Scientist: The target is immunity protein 22 of a polymorphic toxin system, from Actinomycetes.

Target sequence: MTNTGIFTQSAASVLQDVEEFYFGGALPWYHGSKLTEDGLHVSITLDDPESDDESKTKDYELSAAQIKEAFRKAKQKGYHLCCSAAIESEQLGFGCVQDLDIILQTACYGELVFG

Starting minibinder: PPYSFRRRGRYYYHYPPVRLPDGRILQLIVVYDEDDDYYYYSAYLFRPGGRAELLGEFRADRPLLQ

Folding the sequences together gives this model.
């Protein structure tokens, strides 16, 4: 369980999976991700949960460890992680749009805010 | 039934993903825009460790799916 899939995935591979996921407008609160110059974090741009202004966003810097912990927390909270079995057996990149959304909101906001 | 929500005048419908034998994921996303009354259909192919590929999209003036 804890020694498979996302939990054995290298930090670089986790961050690459996040940075390479593109939602094509399927998630209106998600505005993109980018690896930081040090290669150790991914910067996530999301809507500001405390603002109704659609132009207001916030940037969140996440390490691979924070993303893995967000997956654990999302499961613990009972959020519906559609493809969590594939994430646990293979890697984060085997998740769908809903899985990554839930993981990123949990990591950035501490809980599901949108959706 | 798809996962659905509304935000900023648009309704989003995320249909259940279909896993292909090679591990890739095919997923249909539909967006209804209240401003123009069109339904926008997009099919995405997600690759393990890679970006989503838009396989196709089109729009309709009526719902084609539940």
């Amino acid at each position: 369980m804890t020694n498979t899939g996302i939990f054995t995935q290298s930090a670089a591979s986790v961050l690459q999976d996040v940075e390479e996921f593109y939602f094509g407008g399927a998630l209106p609160w998600y505005h993109g991700s980018k690896l930081t110059e040090d290669g150790l974090h991914v910067s996530i741009t999301l809507d500001d949960p405390e603002s109704d202004d659609e132009s207001k966003t916030k940037d969140y810097e996440l390490s691979a460890a924070q993303i893995k912990e967000a997956f654990r927390k999302a499961k613990q909270k009972g959020y519906h992680l559609c493809c969590s079995a594939a994430i646990e057996s293979e890697q984060l990149g085997f998740g769908c749009v809903q899985d990554l959304d839930i993981i990123l909101q949990t990591a950035c906001y501490g809980e599901l805010v949108f959706g | 039934p798809p996962y659905s929500f509304r935000r900023r005048g648009r309704y989003y419908y995320h249909y259940p993903p279909v896993r292909l034998p090679d591990g890739r994921i095919l997923q249909l996303i539909v967006v209804y825009d209240e401003d123009d009354d069109y339904y926008y259909y997009s099919a995405y192919l997600f690759r393990p460790g890679g970006r989503a590929e838009l396989l196709g999209e089109f729009r309709a003036d009526r719902p084609l799916l539940q």

Colleague: Every structure and binding effect we discuss is computed, not measured.

Scientist: Does the H14V/F46E candidate bind the target less well than the starting design?

Colleague: Yes, far less well in the prediction. The binder's His14 packs against target Ala26 and hydrogen-bonds to its backbone, while its Phe46 rests on target Val97. Valine's side chain cannot make that bond, and glutamate brings charge to a nonpolar contact. Either could hurt, but no reliable structure emerges. The start remains our working design.

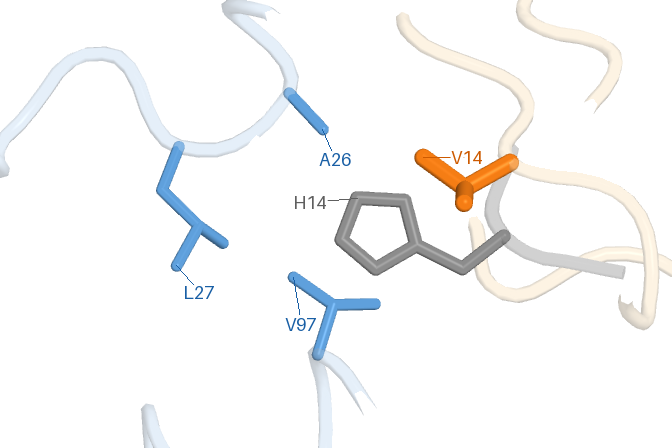
H14V beside target Ala26, Leu27 and Val97, with the old side chain gray, the new one orange and target residues blue. Each close-up shows one of several predicted models, with close polar atoms joined by dashes; a bond that most other predictions lack is treated as absent in the text.

Scientist: Is binding enhanced by F5Y/I25Q/A52F?

Colleague: No, predicted binding is diminished. The binder's Phe5 lies against target Pro28, Trp29 and Gly115, its Ile25 meets target Gly95, and its Ala52 grazes target Glu20 and Tyr22. Added polarity or bulk may disturb these contacts, though the candidate's placement is too uncertain to tell.

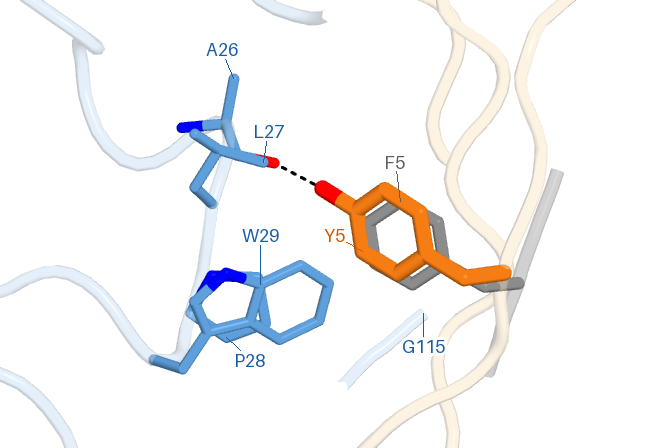
F5Y with target Pro28, Trp29 and Gly115.

Scientist: True or false: Y3D/G49R/R51V would cost the binder some binding.

Colleague: True, a large loss is predicted. Aspartate removes the binder ring that packs against target Gln98 and Gly115. The other swaps alter a loop where binder Arg51 and target Glu20 hydrogen-bond backbone to backbone. Without a dependable model of the new complex, I can't divide the blame.

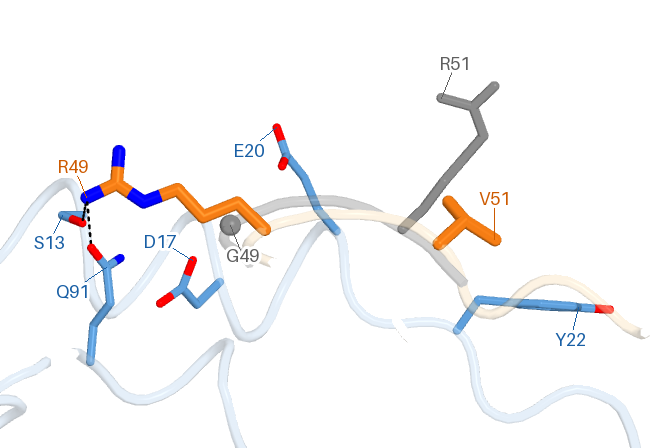
G49R/R51V near target Asp17, Glu20, Tyr22 and Gln91.

Scientist: Is R8D/H14Y likely to strengthen binding?

Colleague: No, it is predicted to weaken it. Binder Arg8 forms a salt bridge with target Asp47 and leans on target Glu54, so aspartate there could be repelled. The new contacts are unresolved, and this pair doesn't reveal what tyrosine does beside target Ala26.

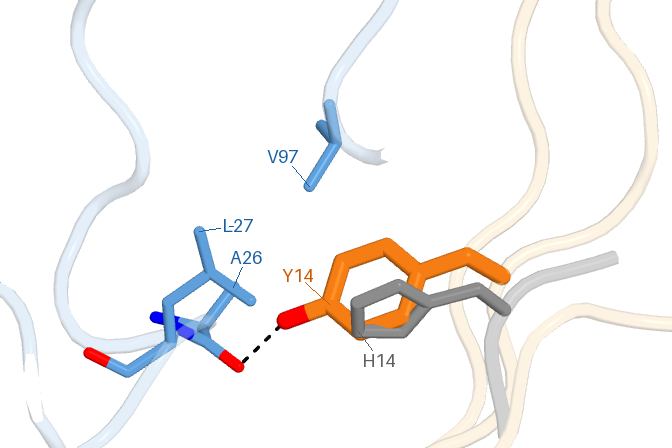
H14Y with target Ala26, Leu27 and Val97.

Scientist: Does H14F alone impair binding?

Colleague: Yes, modelled binding is impaired. Phenylalanine keeps a ring but has no side-chain donor for the backbone of target Ala26. I infer that the hydrogen bond matters, although no convincing bound arrangement comes out for this candidate.

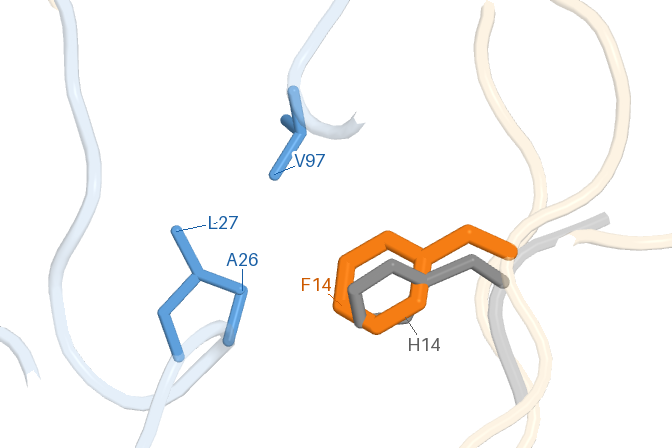
H14F beside target Ala26, Leu27 and Val97.

Scientist: Would ordering F46L/A52P give me a better binder than I have now?

Colleague: Yes, a better one by prediction, and it becomes the working design. Binder position 46 trades target Val97 for Phe23, and the new Pro52 packs against that same ring, where alanine only brushed target Glu20 and Tyr22. Covering this hydrophobic side chain plausibly helps, though neither swap is isolated. Elsewhere, binder Gln27 gains a hydrogen bond to the backbone of target Val97, and binder Arg19 exchanges its bond to the backbone of target Phe94 for a salt bridge with target Glu90.

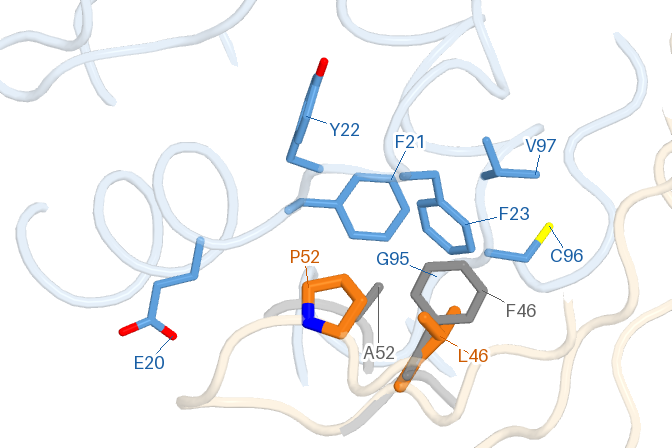
F46L/A52P among target Glu20, Tyr22, Phe23 and Val97.

Scientist: Does the G50R candidate bind less well than this new working design?

Colleague: No, it is predicted to bind better, so we keep it. The local contacts don't explain why: binder Gly50 had a backbone hydrogen bond to target Glu20, which arginine hardly touches. The loop may settle differently, since the backbone of binder Gly49 now bonds to target Gln16. Binder Arg19 also recovers its bond to target Phe94, while losing its packing there and its salt bridge.

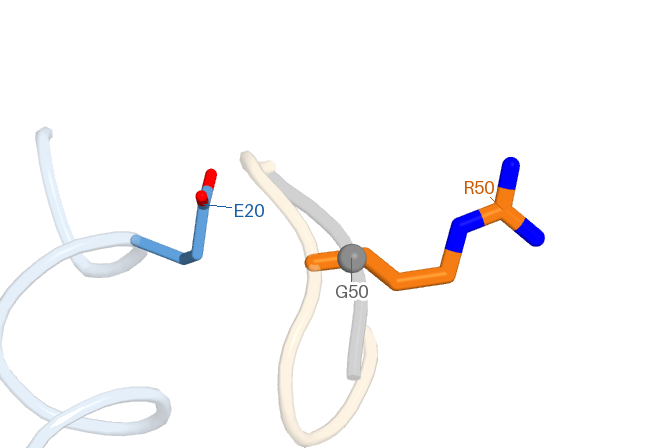
G50R next to target Glu20.

Scientist: Is binding enhanced by H14F/R47P?

Colleague: No, computed binding is greatly diminished, with no trustworthy placement. Phenylalanine again removes the donor to target Ala26. Binder Arg47 only skims target Gly93, but proline restricts the backbone and might distort that loop.

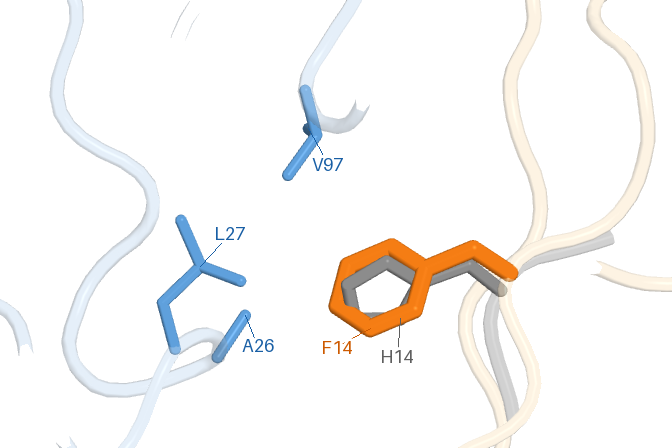
H14F with target Ala26, Leu27 and Val97.

Scientist: True or false: R47N/P48D would cost some binding.

Colleague: True, some predicted binding is lost. Binder Pro48 nestles against target Gln91, Gly93 and Phe94. Aspartate keeps only the Phe94 contact, and binder Asn47 finds no lasting partner. The neighbouring Gly49 also loses its bond to target Gln16, suggesting that the loop fits less well.

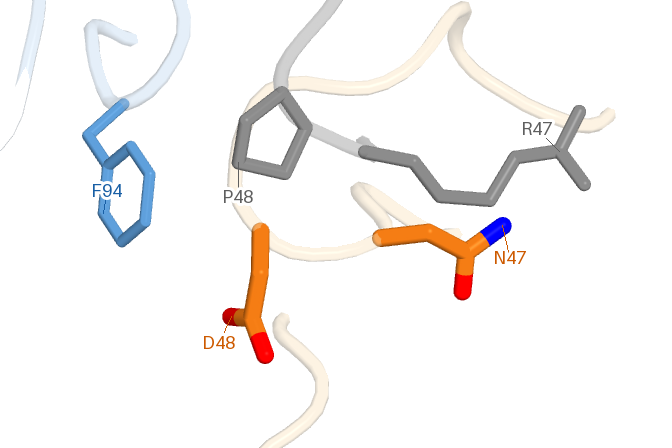
R47N/P48D near target Phe94, with the old binder laid onto the new pose.

Scientist: Does P17A/Y44E impair binding?

Colleague: Yes, severely, according to the prediction. Binder Pro17 sits against target Cys82 and Cys96, and binder Tyr44 against target Phe23. Alanine offers less surface, and glutamate replaces an aromatic ring with a charge. Lost nonpolar packing is a reasonable guess, but the new geometry is uncertain.

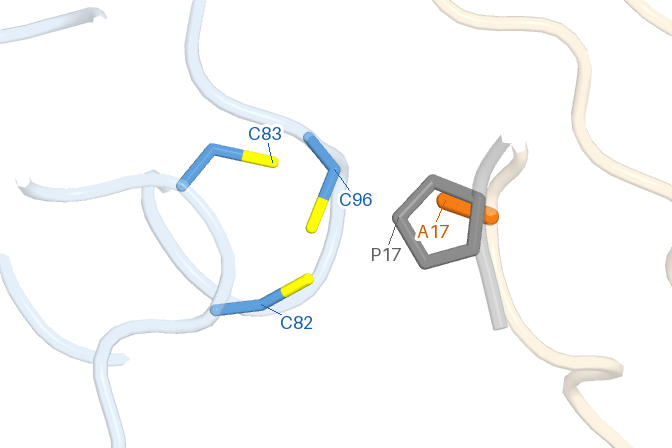
P17A beside target Cys82, Cys83 and Cys96.

Scientist: Would ordering Y12M/P52T give me a better binder?

Colleague: No, a far worse one is expected. Binder Tyr12 packs against target Pro28, and binder Pro52 against target Tyr22 and Phe23. Proline and aromatic rings often stack well, and both swaps remove such a pairing. That could explain the loss, though the candidate has no well-defined bound position.

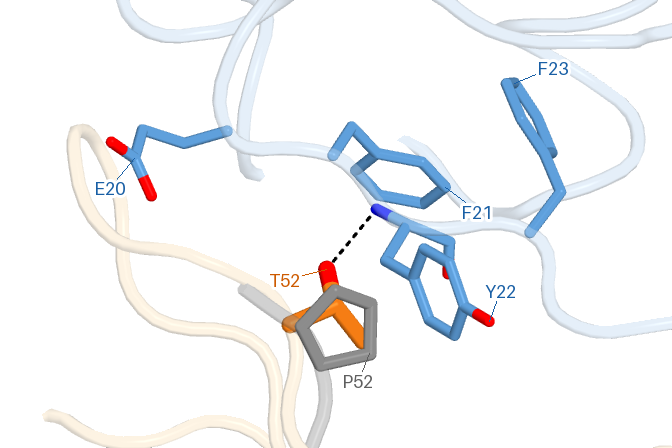
P52T with target Glu20, Phe21, Tyr22 and Phe23.

Scientist: Does P48L/P52L bind less well than the working design?

Colleague: Yes, much less well as modelled. Binder Leu48 retains only target Phe94, and binder Leu52 slips off target Phe23. So does binder Leu46, while binder Gly49 loses its bonds to target Gln16 and Asp17. Hydrophobicity alone seems insufficient here; one or both prolines may hold the loop in shape.

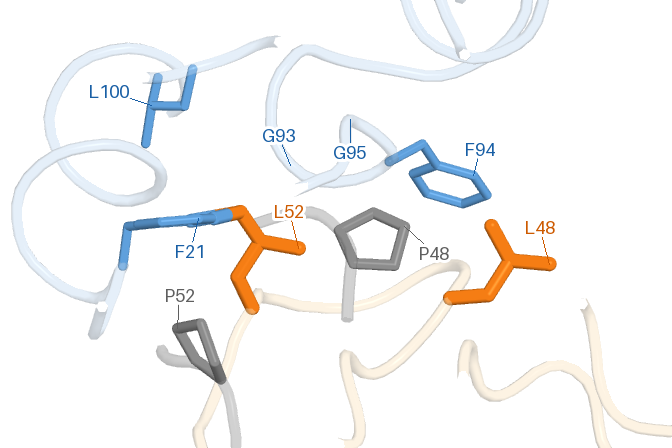
P48L/P52L near target Phe21, Gly93 and Phe94, with the old binder superposed on the new pose.

Scientist: Is binding enhanced by H14Y/I25L/V31I?

Colleague: Yes, predicted binding is enhanced, and all three swaps join the working design. Binder Tyr14 preserves the hydrogen bond to the backbone of target Ala26 and adds packing against target Ala26, Val97 and Gln98. Binder position 25 shifts from target Cys96 to Phe94, while binder Ile31 just reaches target Gly25 and Ala26. Tyrosine's hydroxyl offers the donor that phenylalanine lacks, so the earlier R8D/H14Y loss may stem from R8D. Still, the background differs, and no single swap can claim this gain.

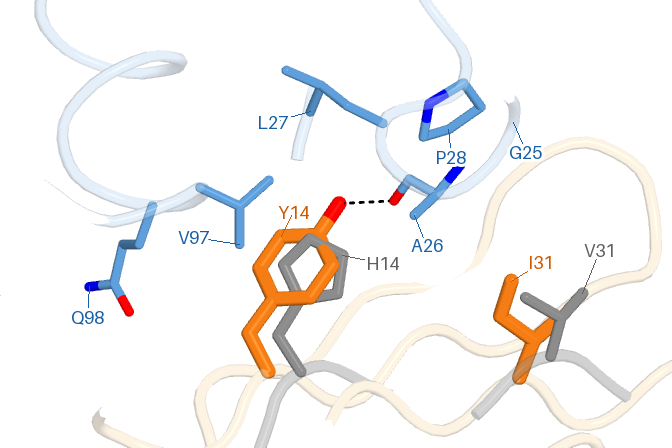
H14Y/V31I among target Gly25, Ala26, Val97 and Gln98.

Scientist: True or false: Y44V would cost some binding.

Colleague: True, and the computed loss is large. Binder Tyr44 both packs against target Phe23 and hydrogen-bonds to its backbone. Valine still touches that residue but cannot make the bond, and binder Ile29 loses contact with target Ala26. Tyrosine's reach and hydroxyl appear important, and new packing against target Phe21 doesn't compensate.

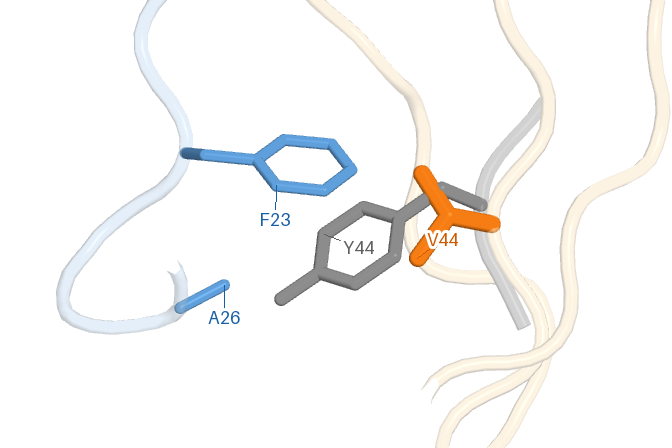
Y44V beside target Phe23 and Ala26.

Scientist: Is F5Y/R8K/L46F likely to strengthen binding?

Colleague: No, it is expected to weaken it greatly. Binder Arg8 now forms salt bridges with target Asp47 and Glu54 and bonds to the latter's backbone; lysine keeps the charge but may not span that network. F5Y adds a hydroxyl near target Pro28 and Trp29, and L46F adds bulk against target Phe23 and Cys96. With no credible structure, any of them could be responsible.

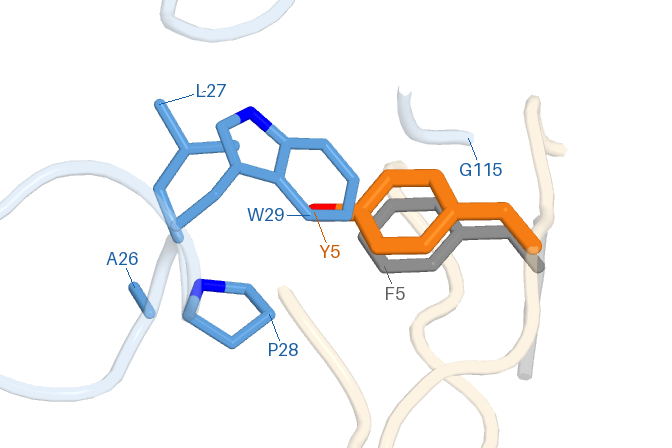
F5Y near target Pro28, Trp29 and Gly115.

Scientist: Does Y14V/Q27T/G49N impair binding?

Colleague: Yes, predicted binding falls sharply. Binder Val14 touches only target Val97, giving up the bond to target Ala26. Binder Thr27 has no stable contact, where glutamine engaged target Cys96 and Val97. Binder Asn49 keeps the backbone bond to target Asp17 but merely packs against target Gln16. Each position loses hydrogen bonding, so all may contribute.

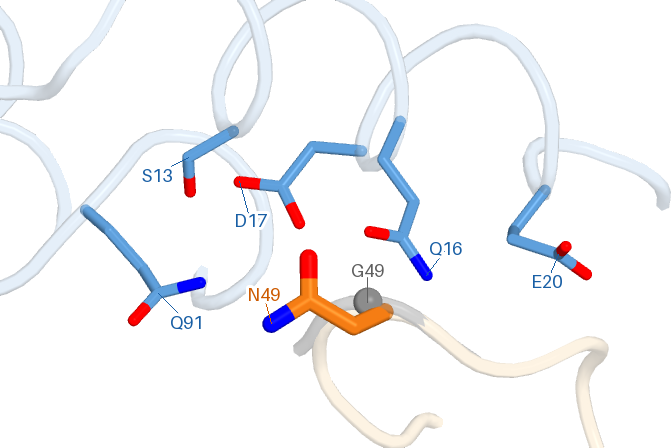
G49N with target Gln16, Asp17 and Glu20.

Scientist: Would ordering Q27S give me a better binder?

Colleague: No, the prediction is a far worse one. Binder Gln27 lies along target Cys96 and Val97 and hydrogen-bonds to the latter's backbone, whereas serine scarcely reaches Val97. Binder Leu25 also loses target Phe94. Like threonine, serine is polar but probably too short for the job.

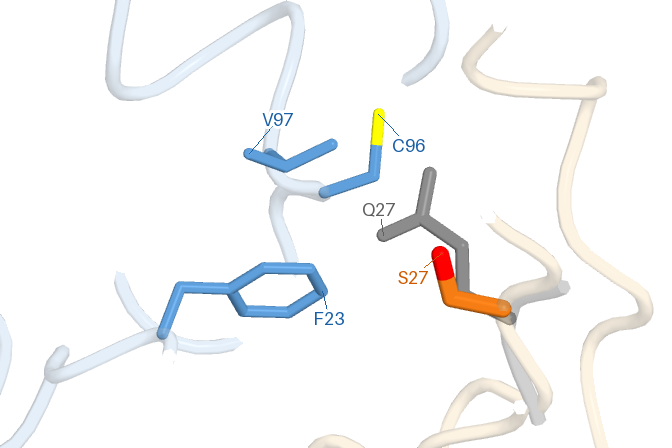
Q27S beside target Phe23, Cys96 and Val97.

Scientist: Which design is best overall?

Colleague: The one carrying H14Y/I25L/V31I/F46L/G50R/A52P. It is predicted to bind far better than the start, with a confidently modelled interface.

Final sequence: PPYSFRRRGRYYYYYPPVRLPDGRLLQLIVIYDEDDDYYYYSAYLLRPGRRPELLGEFRADRPLLQ

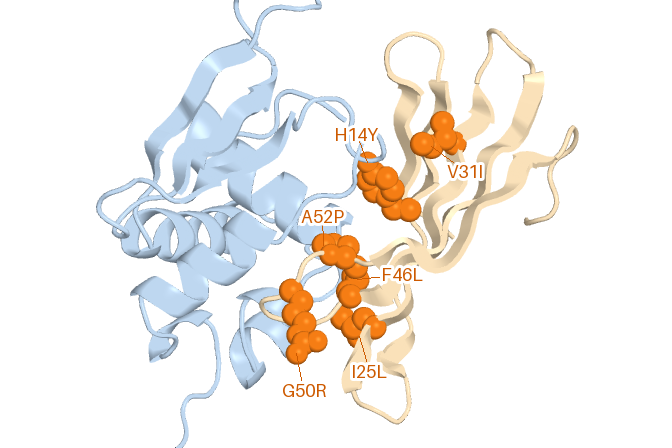
The whole final complex, with the target pale blue, the binder pale orange and side chains that differ from the start as orange spheres.

Scientist: What does this target want from a binder?

Colleague: The predictions favor strand side chains that pack against the target while hydrogen-bonding to its backbone: binder Tyr14 at target Ala26, binder Gln27 at target Val97, and binder Tyr44 at target Phe23. Single swaps argue against removing the donor at position 14 or shortening the other two.

Around these, they favor nonpolar packing. The binder's Phe5 and Tyr12 cover target Pro28, its Pro17 meets target Cys83 and Cys96, its Leu25 and Pro48 meet target Phe94, and its Leu46 and Pro52 cover target Phe23. Binder Gly49 offers its backbone to target Gln16 and Asp17. Arginines at binder positions 7, 8, 19 and 51 pair with the target's acidic residues, and binder Arg50 is favored for less obvious reasons.

Combined swaps give more tentative warnings: avoid acidic side chains at binder position 8 or on the nonpolar contacts, and avoid replacing the prolines in the binder's interface loops.